The target is the head decoration protein from Enterobacteriaceae.

Target sequence: MPTPYTQLLSGTQELVSTLACFASAGEIKARTPLMQNGAGLMVEWDGTPGKAVYLTISDINTATKNRAQVYKCGVFNIDEINWPDTADTFEKKVSAFVGSGISVQPLGQ

Starting nanobody (VHH), with residues numbered sequentially along each chain: EVQLVESGGGVVQPGGSLRLSCVASRITSSRYAMAWYRQTPGNQRDWLATITGYGRLHYADSVKGRFTVSRDNAKNTVYLQMNSLRPEDTALYYCRDLYDDYWGQGTLVTVSS

The predicted pose of the binder on its target:
Amino acid sequence: MPTPYTQLLSGTQELVSTLACFASAGEIKARTPLMQNGAGLMVEWDGTPGKAVYLTISDINTATKNRAQVYKCGVFNIDEINWPDTADTFEKKVSAFVGSGISVQPLGQ
Amino acid sequence: EVQLVESGGGVVQPGGSLRLSCVASRITSSRYAMAWYRQTPGNQRDWLATITGYGRLHYADSVKGRFTVSRDNAKNTVYLQMNSLRPEDTALYYCRDLYDDYWGQGTLVTVSS
């Protein structure tokens, strides 16, 4: 049985942004993985596998803004992401976003 | 599950110094993020400084160079050293656990002649 048309095309994931609410906690640099804290607010991802949900688009001063657009979906170059020091292996980086709309991978070279 | 208690507030003259303490009932791992805020009546809480478990430090422009955040892991305590205090630094000062999102009850700092 051939795959239904919609399932066959589900591998074409577009870049999608959404508005996210942040804990007021200073600057977060562009292309930084984000997770929810205990109140559901965005903070920098702490390195826990599967907890990263968004990626920052630009530098955000969360001390002066509590909302900003973030990437929700997309396939990103793993080497362009501002990883925390605790994510020091390829495996930790790839595992960060599992279950989200974001995937990370090296460029084809 | 985490309780935060601030202390060290008081009355100080302009130009003076104070050190605030924030004691946590436990630190669950080396991966924590603790922040200091202040609030004057009728206003929102203003972020001042953040420290993470690996020593990343961030400061609001209004306090950079005057305030220093630090920690003592053996005592589960984060400190805010406040130097060159000004009357506009008068506020209720709070600490916050950013990852679990708990707040302390605050400690009052008054800078006055």
């Amino acid at each position: 049985m051939p795959t239904p048309y919609t399932q066959l095309l589900s591998g074409t994931q577009e870049l999608v942004s959404t508005l996210a609410c942040f804990a007021s906690a200073g600057e977060i640099k562009a292309r930084t993985p984000l997770m929810q804290n205990g109140a559901g607010l965005m903070v920098e991802w702490d390195g826990t596998p599967g907890k990263a949900v968004y990626l920052t688009i630009s530098d955000i001063n969360t001390a002066t803004k509590n909302r900003a657009q973030v990437y929700k979906c997309g396939v990103f170059n793993i080497d362009e992401i501002n990883w925390p020091d605790t994510a020091d292996t390829f495996e930790k980086k790839v595992s960060a976003f599992v279950g989200s709309g974001i995937s990370v991978q090296p460029l084809g070279q | 599950e985490v309780q935060l208690v601030e202390s060290g507030g008081g009355v100080v003259q302009p130009g003076g110094s104070l050190r605030l303490s924030c004691v946590a009932s436990r630190i669950t791992s080396s991966r924590y993020a603790m922040a200091w805020y202040r609030q004057t009546p009728g206003n929102q809480r203003d972020w001042l400084a953040t420290i993470t478990g690996y020593g990343r430090l961030h400061y609001a422009d209004s306090v950079k160079g005057r305030f220093t955040v630090s920690r003592d892991n053996a005592k589960n305590t984060v400190y805010l050293q406040m130097n060159s205090l000004r009357p506009e630094d008068t506020a209720l000062y709070y600490c916050r656990d950013l990852y679990d999102d708990y707040w302390g009850q605050g400690t009052l700092v008054t800078v006055s002649s």

All structures here are computed, as is every verdict on whether a mutation strengthens, weakens or maintains binding; nothing is measured.

## Trial 1: Position 56

Q: What does Arg56→Tyr, in the binder's CDR2, do to the starting design?

A: Predicted binding is weaker, so the starting design remains the reference, the best design so far. Arg56 forms a salt bridge with the target's Glu44, which a neutral tyrosine cannot do. Losing it is a plausible cause, but the mutant cannot be placed reliably on the target, so its contacts are unknown.

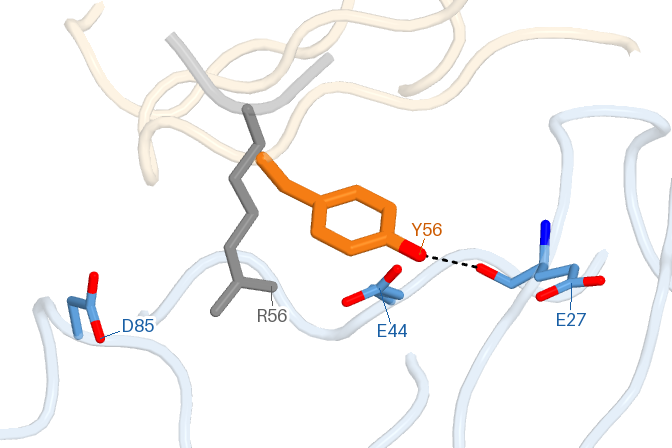
Arg56→Tyr near the target's Glu27, Glu44 and Asp85, with the old side chain gray, the new one orange and target residues blue. These views use one predicted model apiece and draw its polar contacts as dashes; the text goes by what most predictions agree on, which may be fewer bonds.

## Trial 2: Position 52

Q: How does Thr52→Tyr, also in CDR2, fare?

A: The modelled interface improves, and this becomes the reference. Threonine makes no lasting contact, whereas tyrosine lies against the target's Glu44. The binder's Tyr54 also gains a hydrogen bond to Glu44 and contact with the target's Pro84. The larger side chain probably fills space that threonine cannot reach.

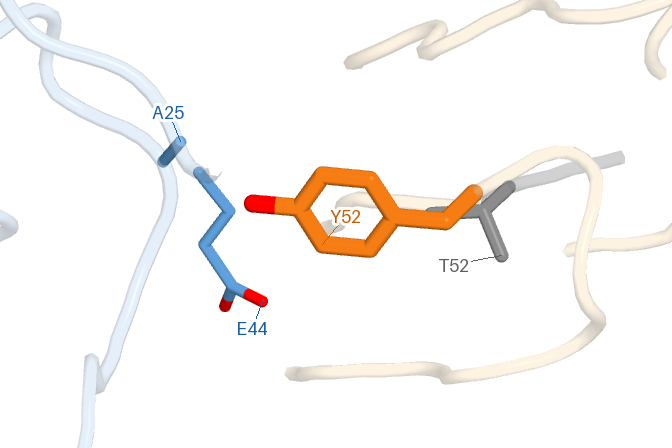
Thr52→Tyr with the target's Ala25 and Glu44.

## Trial 3: Position 54

Q: What follows from Tyr54→Lys in CDR2?

A: It is predicted to improve binding and is carried forward. Lysine keeps tyrosine's contact with the target's Thr86 but gives up Pro84 and the hydrogen bond to Glu44. The binder's Tyr52 loses its close contact with Glu44, and Asp101 its hydrogen bond to the target's Asn37.

In exchange, Leu98 in CDR3 reaches the target's Val43, and its neighbour Tyr99 hydrogen-bonds to the Glu44 backbone. A flexible side chain at 54 may let CDR3 settle better against this strand.

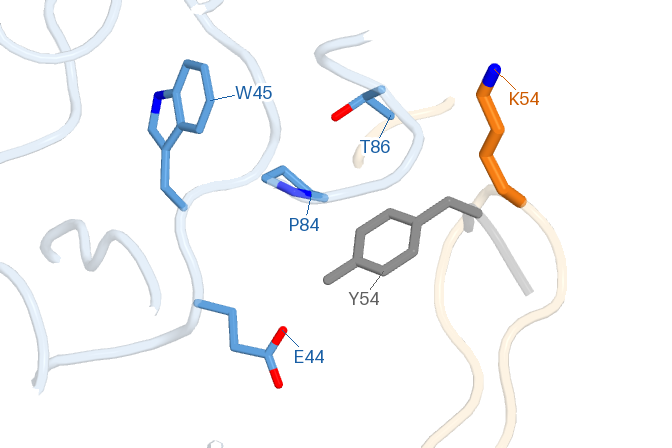
Tyr54→Lys with the target's Glu44, Trp45, Pro84 and Thr86.

## Trial 4: Positions 56 and 101

Q: What happens when Arg56→Tyr is combined with Asp101→Thr in CDR3?

A: The pair scores far below the reference and is dropped. In the reference, Arg56 bridges to the target's Glu44 while Asp101 rests against its Asn37, Gly38 and Ala39. The mutant has no dependable pose. Arg56→Tyr has already been unfavourable alone, but the threonine's share of this loss cannot be separated out.

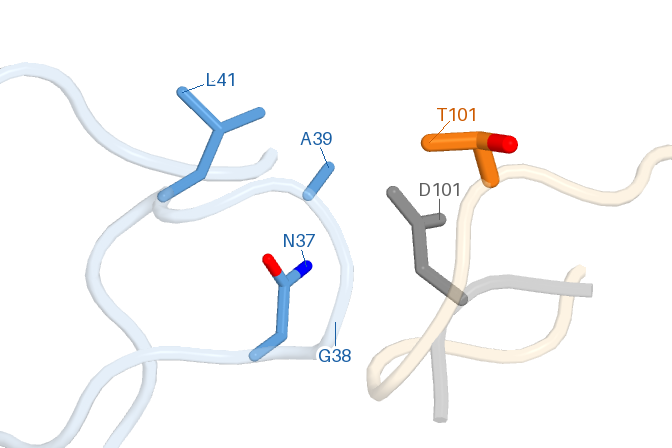
Asp101→Thr with the target's Asn37, Gly38, Ala39 and Leu41.

## Trial 5: Position 54

Q: How does Lys54→Ser compare with the reference?

A: It is expected to be a weaker binder, so lysine stays. Serine touches the target's Pro84 instead of Thr86. The binder's Thr50, Tyr52 and Arg56 pick up contacts, but Leu98 leaves the target's Val43 and Tyr99 loses its hydrogen bond to the Glu44 backbone. These are the CDR3 contacts that arrived with lysine, which suggests they outweigh the gains in CDR2.

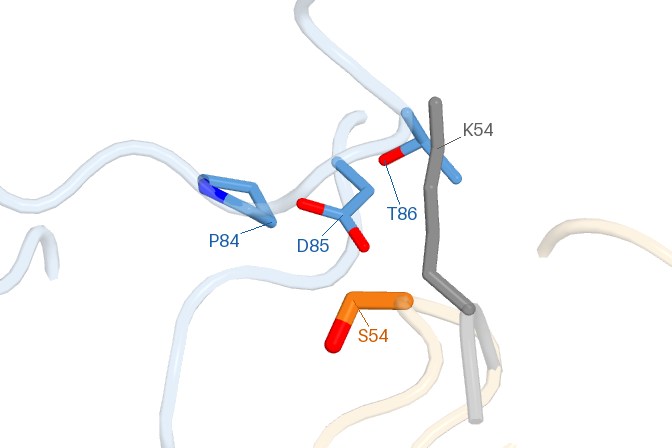
Lys54→Ser with the target's Pro84, Asp85 and Thr86, the old binder laid onto the new pose.

## Trial 6: Position 52

Q: What is the effect of Tyr52→Asn?

A: The modelled interface deteriorates sharply, and tyrosine is kept. Tyr52 now only grazes the target's Ala25 and Glu44, and asparagine makes no steady contact. Although the binder's Arg56 gains a salt bridge to the target's Asp85, Trp47 loses the target's Ser24, Leu98 loses Val43, and Tyr99 loses its bond to the Glu44 backbone. Bulk at 52 may support the pose more than its light contacts imply.

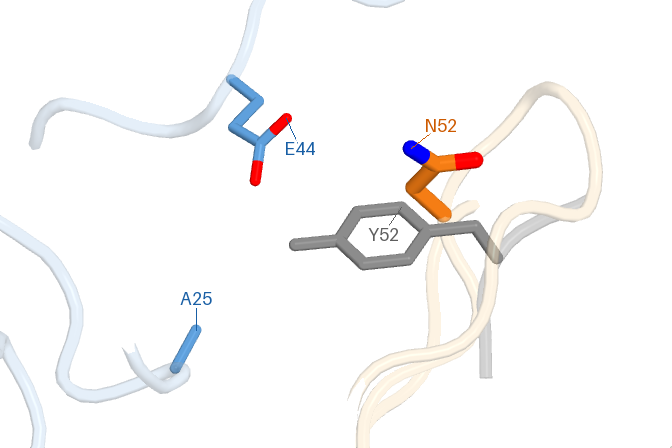
Tyr52→Asn with the target's Ala25 and Glu44.

## Trial 7: Positions 58 and 99

Q: What do His58→Gln in CDR2 and Tyr99→Ser in CDR3 do together?

A: Predicted binding is stronger, and both enter the reference. Histidine only skims the target, while glutamine lies along its Gly26 and Glu27 and hydrogen-bonds to the Glu27 backbone. Serine keeps the backbone hydrogen bond to the target's Gly38 but forfeits tyrosine's contacts with Met35, Val43, Glu44 and Asp46.

The binder's CDR1 adjusts too: Ser30 and Tyr32 replace Arg31 on the target's Asp46, and Tyr32 reaches Pro84. Glutamine's flexible amide seems well suited to an exposed loop backbone, but neither mutation is tested alone.

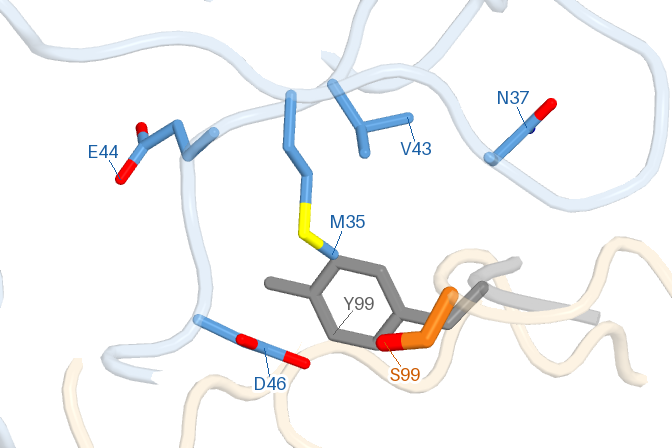
Tyr99→Ser with the target's Met35, Asn37, Val43, Glu44 and Asp46.

## Trial 8: Position 101

Q: Where does Asp101→Gly leave the design?

A: It scores far below the reference and is set aside. Aspartate here hydrogen-bonds to the target's Asn37 and fits against Asn37, Gly38 and Ala39. Glycine, with no side chain, only brushes this turn, and the binder's Leu98 also loses its backbone hydrogen bond to Asn37. Aspartate appears to help hold CDR3 in place.

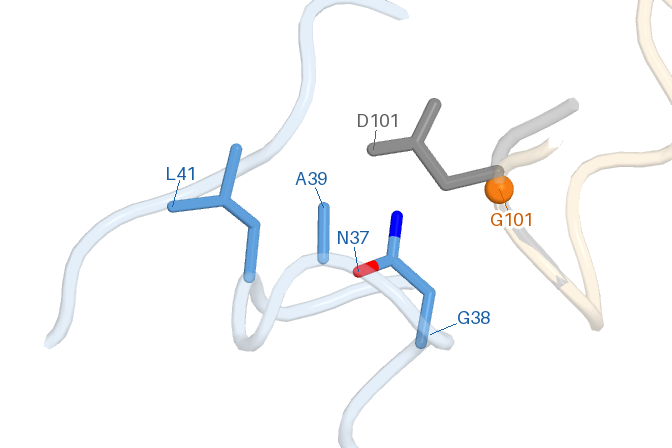
Asp101→Gly with the target's Asn37, Gly38, Ala39 and Leu41.

## Trial 9: Position 100

Q: And what of Asp100→Thr, next door in CDR3?

A: Predicted binding is essentially unchanged, and the reference stands. Both side chains merely skirt the target's Gly38 and Ala39. Elsewhere, the binder's Trp47 and Lys54 gain contacts as Ser30 and Tyr32 lose some. Position 100 seems too peripheral for its charge to matter much.

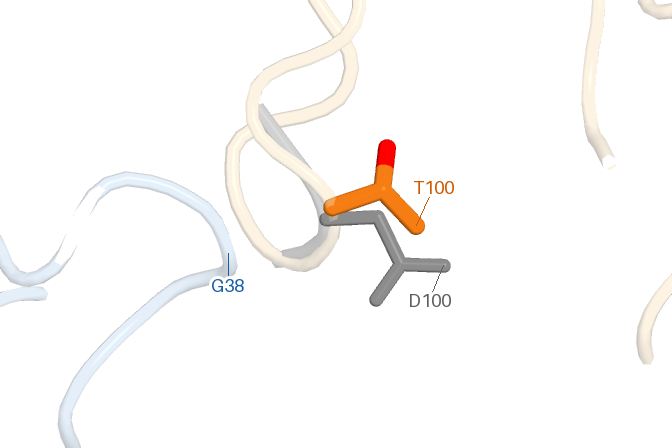
Asp100→Thr with the target's Gly38.

## Trial 10: Position 32

Q: What does Tyr32→Ala do in CDR1?

A: It scores about level with the reference and is not adopted. Tyrosine touches the target's Asp46, Pro84 and Thr86, and alanine holds none of them. The binder's Ser30 also loses its hydrogen bond to Asp46. However, its Arg31 moves onto the target's Asp46 and Gly47, and Lys54 onto Thr86, so other residues apparently compensate.

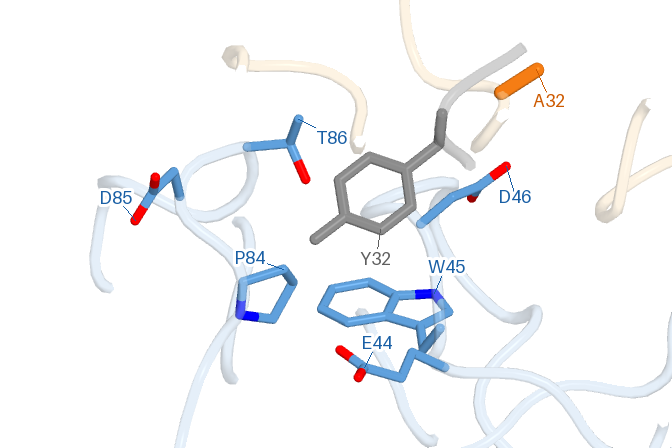
Tyr32→Ala with the target's Glu44, Trp45, Asp46, Pro84, Asp85 and Thr86.

## Trial 11: Position 52

Q: How does Tyr52→Met fare?

A: The modelled interface is about as good, and the reference keeps tyrosine. Methionine lies against the target's Glu44 just as tyrosine does in this design, and only the binder's Tyr32 loses a contact, with Pro84. Taken with the poorer threonine and asparagine, this suggests that reach and nonpolar bulk matter here, while the ring and hydroxyl are dispensable.

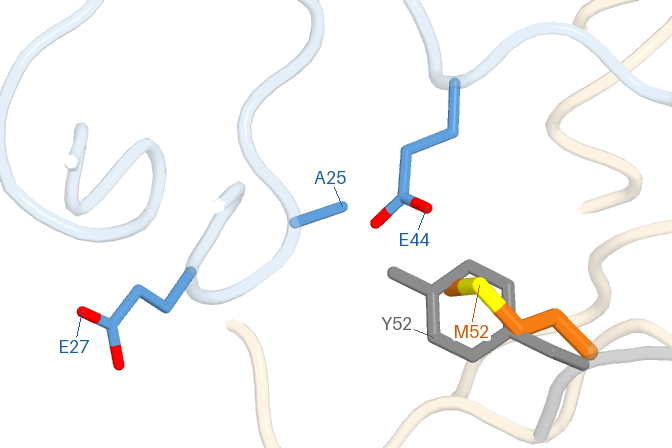
Tyr52→Met with the target's Ala25, Glu27 and Glu44.

## Trial 12: Positions 98, 99 and 100

Q: What comes of making Leu98→Phe, Ser99→Gln and Asp100→Glu together in CDR3?

A: The combination is predicted to impair binding greatly and is discarded. Phenylalanine keeps leucine's contact with the target's Ala25 and its backbone bond to Asn37, and adds Val43. Glutamine keeps the backbone bond to Gly38, and glutamate stays peripheral. The binder's Ser30 and Tyr32 lose contacts while Lys54 gains one. These shifts do not explain so large a drop, and no single mutation can be blamed.

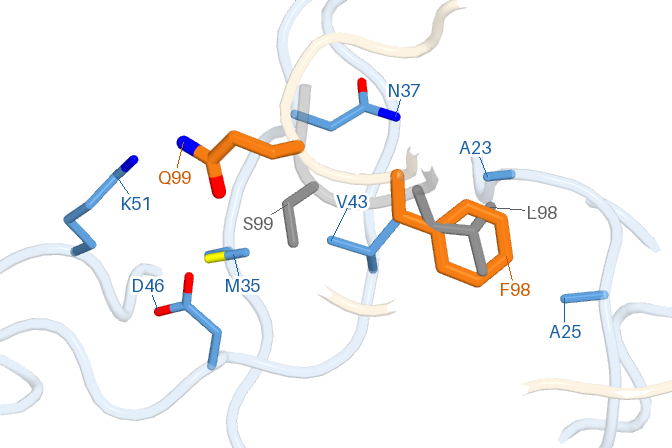
Leu98→Phe and Ser99→Gln with the target's Ala23, Ala25, Met35, Asn37, Val43, Asp46 and Lys51.

## Trial 13: Position 96

Q: What does Arg96→Asp do at the base of CDR3?

A: Predicted binding is weaker, so arginine stays. It has only glancing contact with the target's Ala23, Ser24 and Leu41, and aspartate has none that lasts. Yet the binder's Leu98 and Asp101 both lose contacts with the target's Asn37, and Ser30 loses its bond to Asp46. Arginine may act indirectly, by supporting the shape of CDR3.

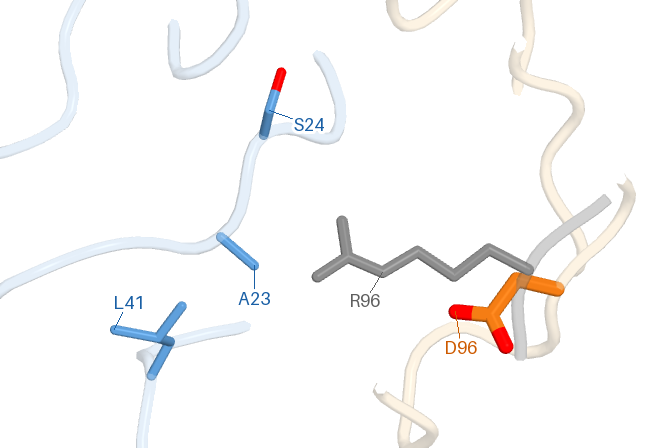
Arg96→Asp with the target's Ala23, Ser24 and Leu41.

## Trial 14: Positions 53, 99 and 100

Q: What is the result of Gly53→Leu in CDR2 with Ser99→Tyr and Asp100→Glu in CDR3?

A: This design scores above the reference and replaces it. The restored Tyr99 spreads over the target's Met35, Val43, Glu44 and Asp46, hydrogen-bonds to the Glu44 backbone and keeps the backbone bond to Gly38. The binder's Leu98 regains Val43, while Ser30 and Tyr32 give up contacts.

Leu53 has no steady contact, where glycine grazed the target's Asp85, and Glu100 only brushes Gly38. A ring covering the nonpolar Met35 and Val43 is the likeliest source of the gain, although it is not isolated.

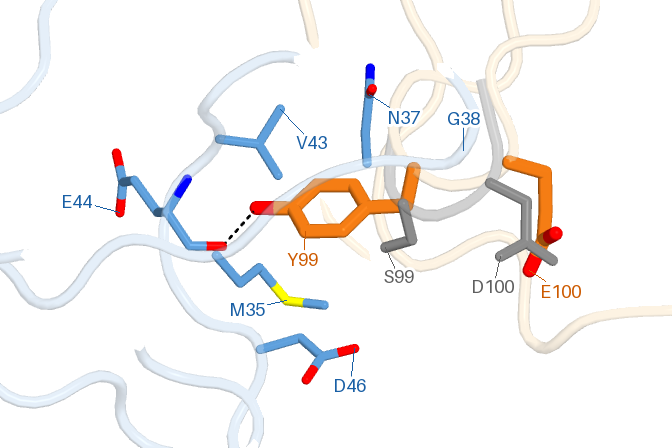
Ser99→Tyr and Asp100→Glu with the target's Met35, Asn37, Gly38, Val43, Glu44 and Asp46.

## Trial 15: Positions 32 and 101

Q: How do Tyr32→Leu and Asp101→Asn fare together?

A: The modelled interface deteriorates, and neither is kept. Leucine preserves tyrosine's contact with the target's Asp46. Asparagine holds Gly38 and Ala39 but loses aspartate's contact with Asn37. Since position 32 tolerated alanine earlier, suspicion falls on 101, though the pairing leaves this open.

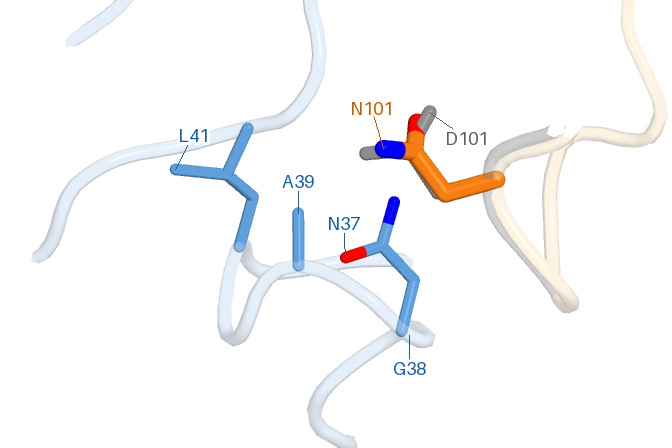
Asp101→Asn with the target's Asn37, Gly38, Ala39 and Leu41.

## Trial 16: Position 96

Q: What happens with Arg96→Phe?

A: The mutant is expected to be a weaker binder, and the reference holds. Phenylalanine lacks even arginine's faint contacts with the target's Ala23, Ser24, Asn37 and Leu41, and the binder's Asp101 again comes away from Asn37. With both an acid and an aromatic falling short, arginine's long, positive side chain may be what positions Asp101.

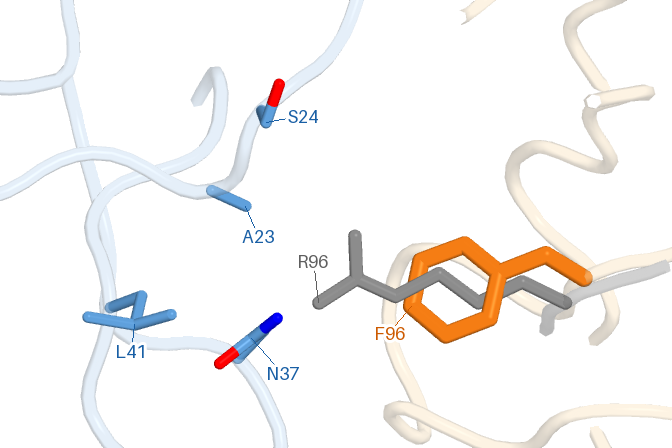
Arg96→Phe with the target's Ala23, Ser24, Asn37 and Leu41.

## Trial 17: Position 56

Q: What is the effect of Arg56→Glu?

A: Predicted binding is much weaker, so arginine is retained. The salt bridge to the target's Glu44 disappears, and the new negative charge sits near its Asp85. The binder's Tyr99 loses its close fit to Glu44 and Tyr32 leaves Asp46, and gains by Arg31, Trp47 and Thr50 do not make up the difference. Together with the tyrosine result, this points to a need for positive charge facing this acidic patch.

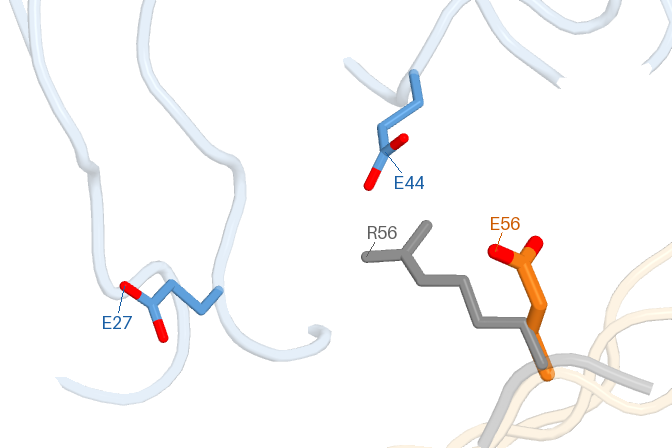
Arg56→Glu with the target's Glu27 and Glu44.

## Trial 18: Position 54

Q: How does Lys54→Gln compare?

A: It scores about the same, and lysine stays. In this reference lysine only skims the target's Asp85 and Thr86, glutamine skims Thr86, and nothing else shifts. Charge therefore seems unnecessary here. Length and flexibility, which both have and serine and tyrosine do not combine, fit the results better.

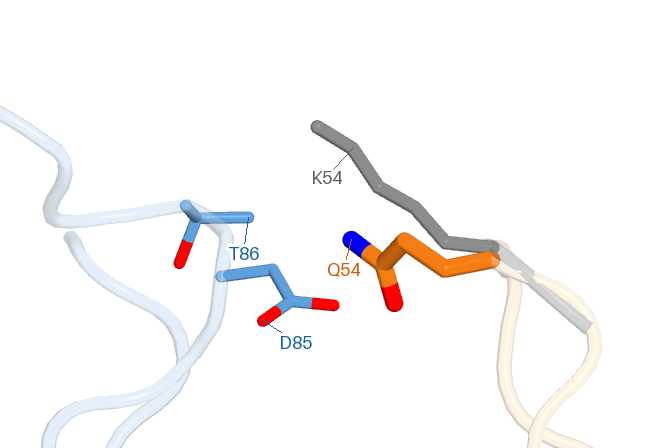
Lys54→Gln with the target's Asp85 and Thr86.

## Trial 19: Position 98

Q: What does Leu98→Thr do in CDR3?

A: It is predicted to impair binding and is not carried forward. Threonine keeps the backbone hydrogen bond to the target's Asn37 but loses leucine's contacts with Ala25 and Val43. The binder's Thr50 and Asp101 gain hydrogen bonds, to the Ala25 backbone and to Asn37. These apparently cannot replace a hydrophobic side chain nestled against two nonpolar residues.

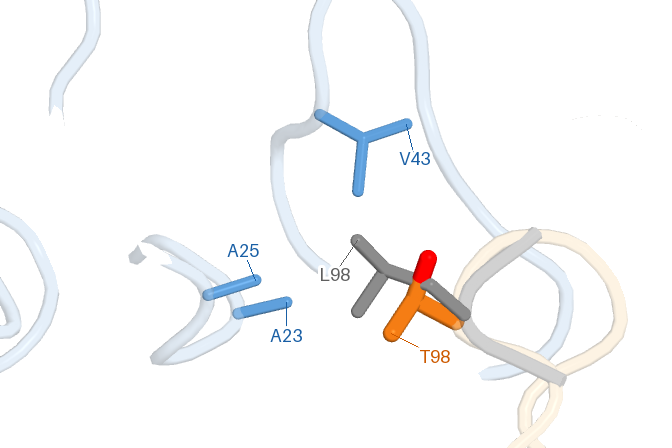
Leu98→Thr with the target's Ala23, Ala25 and Val43.

## The final design

The best design is the reference from trial 14. It carries Thr52→Tyr, Gly53→Leu, Tyr54→Lys, His58→Gln and Asp100→Glu, with Tyr99 back as it began. It scores far above the starting design, and its interface is predicted with confidence.

Final sequence: EVQLVESGGGVVQPGGSLRLSCVASRITSSRYAMAWYRQTPGNQRDWLATIYLKGRLQYADSVKGRFTVSRDNAKNTVYLQMNSLRPEDTALYYCRDLYEDYWGQGTLVTVSS

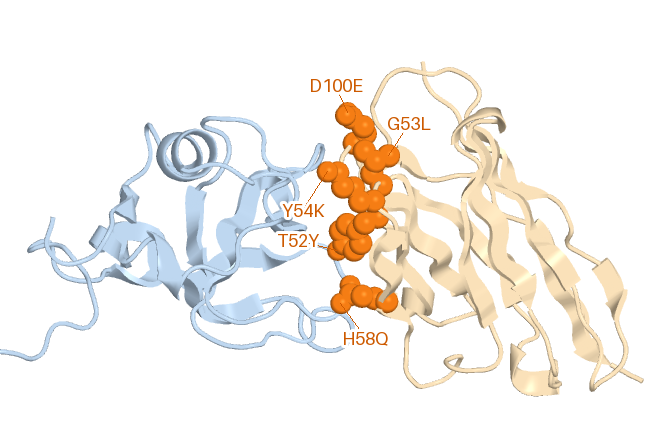
The whole final complex, with the target pale blue, the binder pale orange and side chains that differ from the start as orange spheres.

## What this target wants

In CDR3, the predictions favour leucine at 98 against the target's Ala25 and Val43, and aspartate at 101 against Asn37, Gly38 and Ala39, seemingly supported by the binder's Arg96. Tyrosine at 99 covers the target's Met35, Val43, Glu44 and Asp46, although its benefit is not isolated. The backbones of binder residues 98 and 99 hydrogen-bond to the target's Asn37 and Gly38.

In CDR2, they favour arginine at 56 for the salt bridge to the target's Glu44, a bulky tyrosine or methionine at 52, and a long, flexible lysine or glutamine at 54. Gln58, also never tested alone, bonds to the target's Glu27 backbone. The framework's Tyr37 and Trp47, left unmutated, hold the target's loop from Ser24 to Gly26. Binder positions 32 and 100 appear more forgiving.

The predictions argue against removing or reversing the charge at 56, short polar side chains at 52, 54 or 98, glycine at 101, and aspartate or phenylalanine at 96.